Client: The target is the ribonuclease P protein component from the Terrabacteria group: MKKEYRVRKHREFDRIIHAGAKVKTPHYTIYVEKAEGQPHARIGLAVSKKNGNAVTRVRIKRQVRAMVSRHFDGKPRLNLIIVIRPSFSPSQKQGNEEELAKALAQIKDTAIE

The starting nanobody is: QVQLQESGGGLVQPGGSLRLSCAASGTTISTNTIGWYRQAPGKERELVASISSSGTTMYAESVEGRFTISRDNVKNTLYLQMNSLKPEDTAMYYCRDYTTKSWGQGTQVTVSS

A model of the two together, with the target as the first chain:
Amino acid sequence: MKKEYRVRKHREFDRIIHAGAKVKTPHYTIYVEKAEGQPHARIGLAVSKKNGNAVTRVRIKRQVRAMVSRHFDGKPRLNLIIVIRPSFSPSQKQGNEEELAKALAQIKDTAIE
Amino acid sequence: QVQLQESGGGLVQPGGSLRLSCAASGTTISTNTIGWYRQAPGKERELVASISSSGTTMYAESVEGRFTISRDNVKNTLYLQMNSLKPEDTAMYYCRDYTTKSWGQGTQVTVSS
């Protein structure tokens, strides 16, 4: 996922989480904000400290970034924060991807016009 | 022809409840992403809730925990159960089928003392 598509600033994370619509799934909570005036989507990831140490959390983020790249083209003008819940297990790759793909599809259908 | 007909709006006191209905014809809502929007005077139309064909739900943060979207596939009808209503929920509520890109005519909800 290219640097320009990433939500990096702490203030941006807080704004999106408090103002956006929310999709809850068993292993993800996804916050969605419509982002008028930007050329493409911006996406941030958050992993619970309960998922493991820093090495484990980096591995989880890498897995989820790859899934996002496969299932979300970045063209919709949306800000997303994908919170990976403590119940997430990186060993369940196919199930994790299917769950995320369905949530992203619904967001695309309902949050962009 | 796709037709979406909202009903169930009205005047209610703060803390009260209403159940909105959207009866659909010319489309099968069980296979579609469908949802509710609202528009208060002087404001832009905003997402309230949506439900996908797989049953995944999405809610605006301002209504999460108070409103419940559901559907009855036999009656081909979408519902919005609204509990703990507040004056800021006052708006015209619209049914939207994202698959057919169809809107209903709206039903007014007024929350006032």

Consultant: All structures and outcomes here are computed rather than measured, with changes in binding reflecting how a model rates each variant's predicted interface.

Client: Numbering each chain sequentially, how does I51L+T57I+Y98R fare in the nanobody?

Consultant: It ranks far worse than the starting design. The binder's I51 and T57, in CDR2, only graze the target, while Y98 in CDR3 rests against the target's D109 and T110. Arginine might seem a natural partner for D109, but the model finds no reliable placement for this variant, and the three mutations cannot be judged separately.

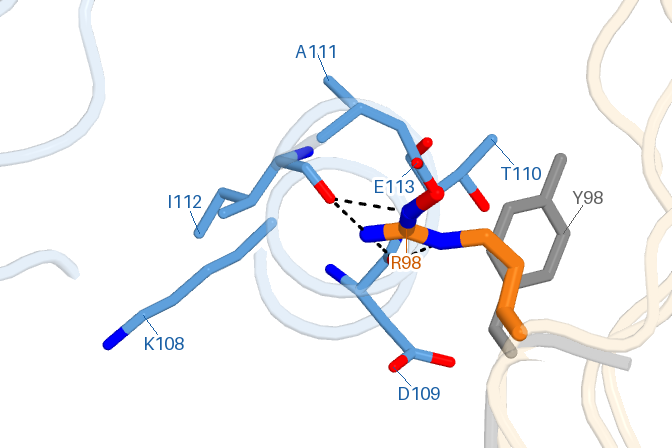
Y98R is shown near target D109, T110 and I112, with the old side chain gray, the new one orange and the target's residues blue. Throughout, dashed lines are the polar contacts of just the one model drawn; the discussion ignores those that don't recur across predictions.

Client: What about S50R+M58K, both in CDR2?

Consultant: That pair is predicted to be severely damaging. The binder's S50 hydrogen-bonds to target Q106 and lies against T110, and M58 sits on a hydrophobic patch formed by the target's A21, V23, V32 and I107. No dependable pose remains. Arginine may crowd the serine's space, and lysine would bring a charge onto a nonpolar surface.

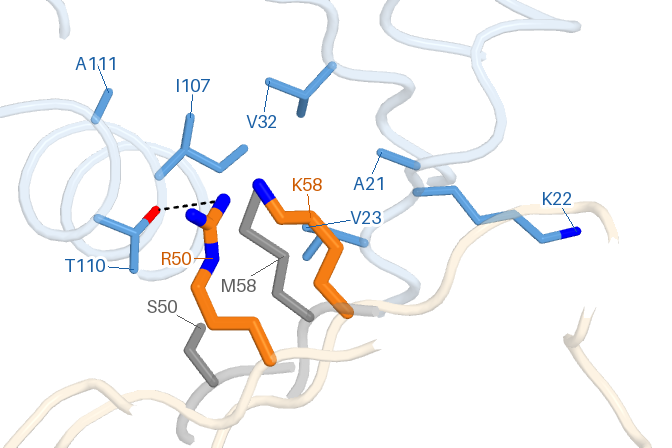
M58K and S50R are shown with target A21, V23, V32, I107 and T110.

Client: And I51S+S52L?

Consultant: It also ranks far below the start. The binder's S52 fits against target Q106, which I51 hardly reaches, and the variant has no convincing pose. Leucine adds bulk beside the target helix, while serine removes a hydrophobic side chain that probably supports the nanobody's own fold. Either could contribute.

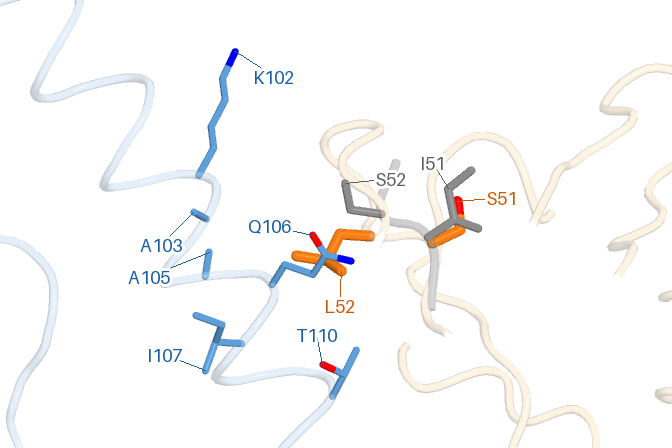
S52L and I51S are shown near target K102, Q106 and T110, with the variant laid onto the earlier design's pose.

Client: How does S50Q+T57S do?

Consultant: The prediction is again heavily damaging, and the binder's position becomes uncertain. Glutamine can form hydrogen bonds, but it is longer than S50 and may not fit against the target's Q106 and T110. T57 has little target contact to lose, which points tentatively to position 50.

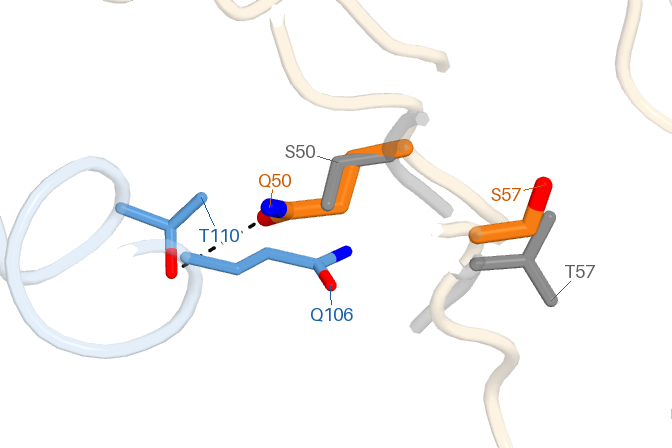
S50Q and T57S are shown with target Q106 and T110.

Client: What happens with Y59F+Y98K?

Consultant: It ranks much worse, so the start remains the incumbent. The binder's Y59, in CDR2, pairs backbone to backbone with K22 on a target strand, a bond phenylalanine should also be able to make. Y98K replaces the ring on target D109 and T110 with a flexible, charged chain. No reliable pose emerges, and the old contacts do not reveal why.

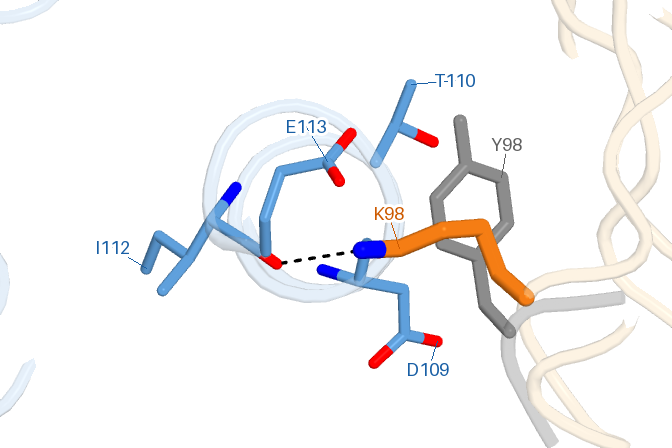
Y98K is shown beside target D109, T110, I112 and E113.

Client: And M58Y+Y98E?

Consultant: This variant is predicted to be strongly damaging, with no settled placement on the target. A rigid tyrosine may fit the target's hydrophobic patch less well than the pliable M58, and glutamate at binder position 98 could be repelled by target D109. Both explanations are inferences.

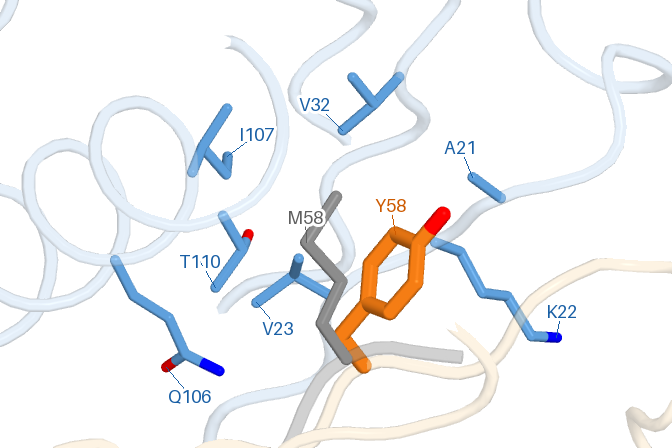
M58Y is shown with target A21, V23, V32 and I107.

Client: What does T56I+T100S do?

Consultant: It is predicted to be advantageous and becomes the incumbent. The binder's T56, in CDR2, touches target Q106 and hydrogen-bonds to it through the backbone. Isoleucine keeps both interactions and also reaches target K102, plausibly meeting the hydrocarbon part of that side chain. Position 100 in CDR3 has no lasting target contact before or after, so T56I is the likelier contributor, though both mutations carry forward.

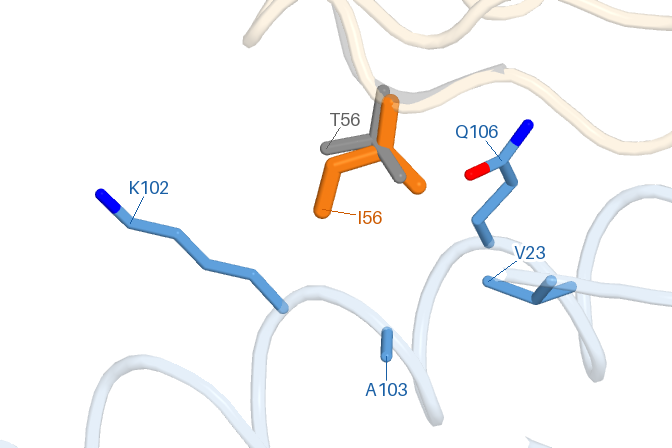
T56I is shown with target V23, K102, A103 and Q106.

Client: On that background, how does T33Y+R96H rank?

Consultant: Far worse than the incumbent. The binder's T33, in CDR1, touches and hydrogen-bonds to target D109, while R96 in CDR3 forms a salt bridge with target E113. Tyrosine is much bulkier than threonine, and histidine is shorter than arginine and mostly uncharged. Both interactions could suffer, but there is no trustworthy pose to confirm it.

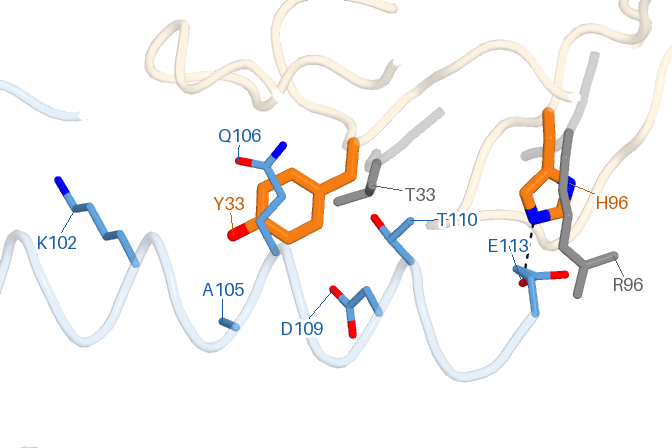
T33Y and R96H are shown near target Q106, D109, T110 and E113.

Client: What about T33L+I56S?

Consultant: It ranks worse. The binder's L33 contacts target Q106, D109 and T110 but cannot make threonine's hydrogen bond to D109. S56 keeps the backbone bond to Q106 and adds another hydrogen bond there, yet gives up isoleucine's packing on K102 and Q106. Elsewhere, binder S52 loses Q106 and Y98 gains E113. Nonpolar contact at 56 may be worth more than an extra polar bond, although T33L clouds that comparison.

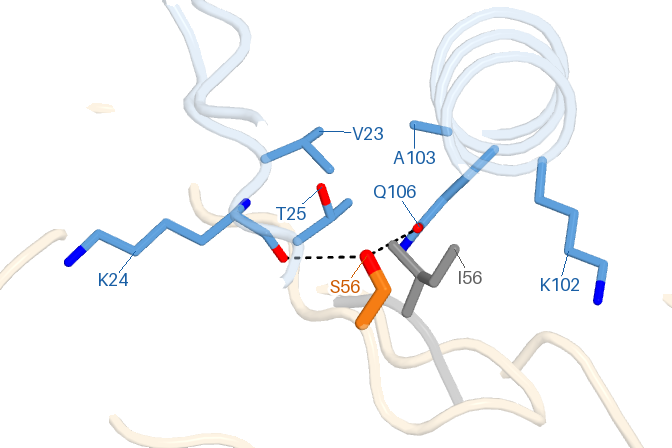
I56S is shown with target V23, T25, K102 and Q106.

Client: And T57L+Y98K?

Consultant: This one ranks far better, and both mutations join the incumbent. Little changes locally: L57 only brushes the target, as threonine does, and K98 lies against target D109, as tyrosine does. Elsewhere, the binder's framework Y37 gains contact with target I112, and E44 forms a salt bridge with target K34. Binder S50 loses its packing on T110, and R96 its salt bridge to E113.

Client: How does that square with Y59F+Y98K?

Consultant: Lysine at 98 evidently can be accommodated, so its effect may depend on the accompanying mutations. Its charge could suit the acidic D109, but no salt bridge is predicted there. The binder may simply seat itself a little differently, and neither mutation can take the credit alone.

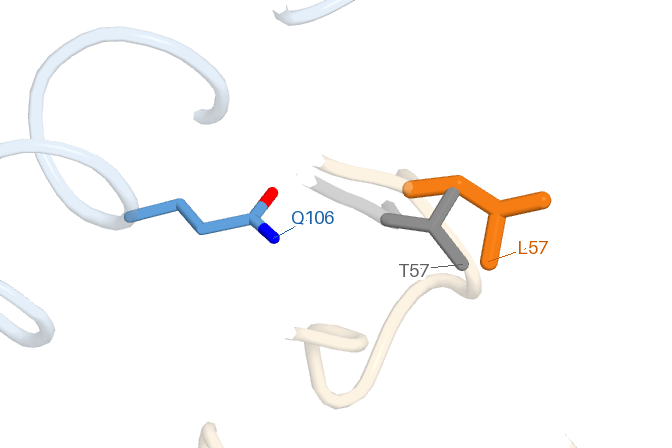
T57L is shown near target Q106.

Client: How does T33L+S54A+Y59W compare?

Consultant: It is predicted to be very damaging. The binder's L33 keeps D109 and adds T110, A54 in CDR2 stays at the fringe of target K102, and W59 retains the backbone bond to K22 while leaning on K22 and K24. Binder S52 gains a hydrogen bond to Q106, and K98 moves from D109 toward T110 and the I112 backbone. However, the Y37 contact with I112 and the E44 salt bridge to K34 disappear. Those framework losses may outweigh the additions, and T33L again appears in a poorer variant.

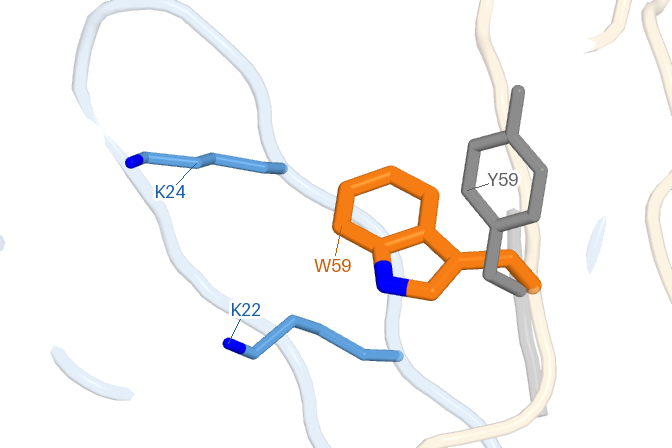
Y59W is shown beside target K22 and K24.

Client: What about S50A+L57F?

Consultant: It ranks far below the incumbent and lacks a credible pose. Alanine removes the hydroxyl that binder S50 offers target Q106, while phenylalanine enlarges a residue that scarcely meets the target. Since alanine is small, crowding cannot explain every result at 50. The hydroxyl itself may matter, though L57F could also be responsible.

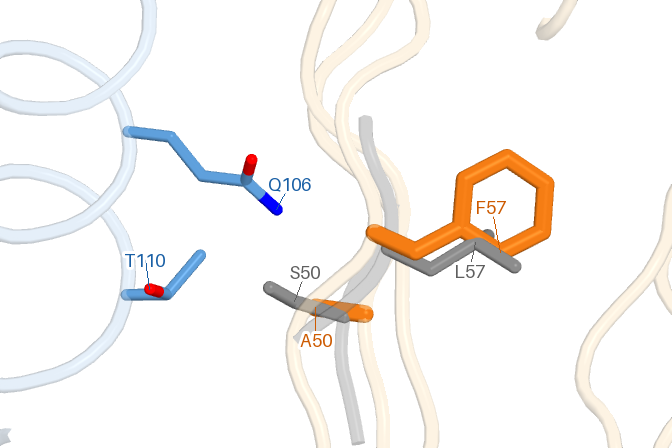
L57F and S50A are shown near target Q106 and T110.

Client: And T28L+S54D+K98N?

Consultant: The set is predicted to be advantageous, giving a new incumbent with all three. Where binder S54 only skims target K102, aspartate settles against it and forms a salt bridge. N98 keeps the contact with D109, so that contact needs no positive charge, and position 28 in CDR1 still has no stable target contact. The binder also gains a hydrogen bond from S50 to T110, plus contacts from E61 to G20 and from R96 to I112. The charge pairing is an appealing explanation, but it is not isolated.

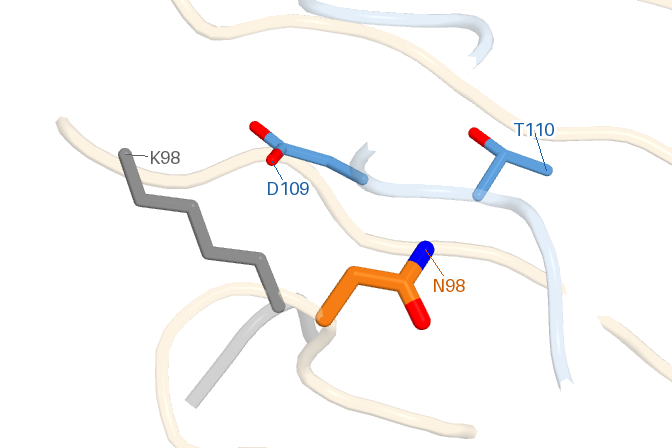
K98N is shown with target D109 and T110.

Client: How does S52L+I56L+Y59H fare?

Consultant: It ranks worse. The binder's L52 still touches target Q106, and H59 preserves the backbone bond to K22. L56, however, keeps T25 and picks up V23 while losing K102 and Q106, including the backbone bond. Binder S53 and D54 now hydrogen-bond to Q106, but S50 no longer does, and T33 and L47 lose D109 and T110 respectively. CDR2 seems to shift along the helix, perhaps because of bulk at 52 or different branching at 56.

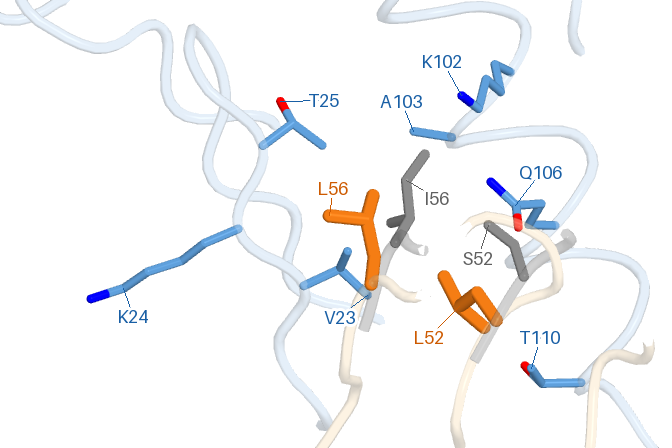
I56L and S52L are shown with target V23, T25, K102 and Q106.

Client: What about D54Y+Y59L?

Consultant: The pair is predicted to be tolerated, ranking about level, so the incumbent stays. The binder's Y54 still lies against target K102 without the salt bridge, and L59 keeps the backbone bond to K22. Binder E61 loses its packing on G20 and K22. Unless the mutations offset each other, neither the charge at 54 nor the ring at 59 is essential.

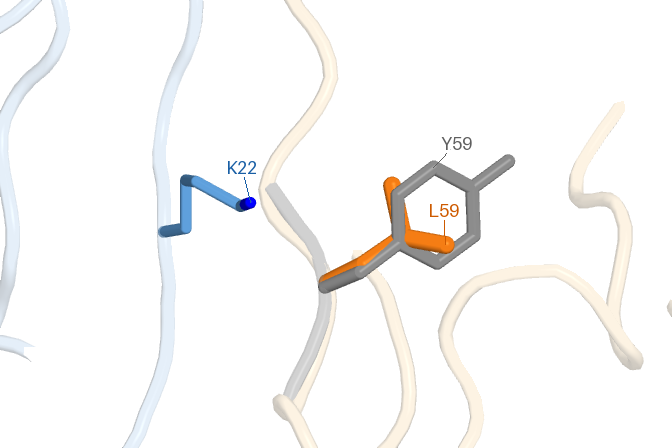
Y59L is shown beside target K22.

Client: And T33S+S50Q+S52V?

Consultant: It ranks far worse, with no reliable pose. In the incumbent, binder T33 touches target D109, S50 hydrogen-bonds to Q106 and T110, and S52 fits against Q106. This variant trims the first residue and enlarges both serines, which may spoil the close fit to the helix. S50Q recurs here, though never on its own.

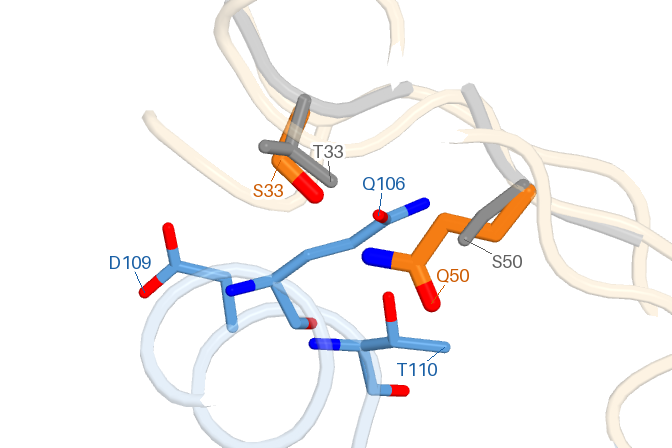
S50Q and T33S are shown near target Q106, D109 and T110, with the variant laid onto the earlier design's pose.

Client: Which design is best overall?

Consultant: The incumbent, carrying T28L+S54D+T56I+T57L+Y98N+T100S relative to the start. It ranks far better than the starting design and has a confidently predicted interface. Its sequence is: QVQLQESGGGLVQPGGSLRLSCAASGTLISTNTIGWYRQAPGKERELVASISSDGILMYAESVEGRFTISRDNVKNTLYLQMNSLKPEDTAMYYCRDNTSKSWGQGTQVTVSS

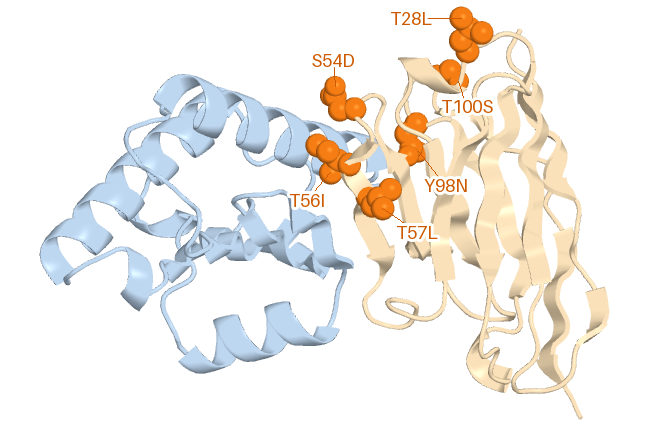
The whole final complex is shown with the target pale blue, the binder pale orange and the side chains that differ from the start as orange spheres.

Client: So what does this target want from a binder?

Consultant: The predictions favor a close fit to the target helix bearing K102, Q106, D109 and T110. On the binder, that means small serines at 50 and 52, threonine at 33, isoleucine at 56, and a side chain at 54 that reaches K102, such as aspartate or tyrosine. Asparagine or lysine at 98 can sit against D109.

Along the target's strands, they favor a flexible, nonpolar M58 on A21, V23 and V32, also reaching I107, and the backbone of 59 paired with K22. The binder's framework contributes too: E61 and E64 pair with target K22, E44 pairs with K34, and Y37, R45 and W103 join CDR3's R96 around target I112.

The predictions argue against replacing binder S50, M58 or T33, enlarging 52, or swapping I56 for serine or leucine. Because every variant combines mutations, these preferences remain inferences, and whether any design really binds is unknown.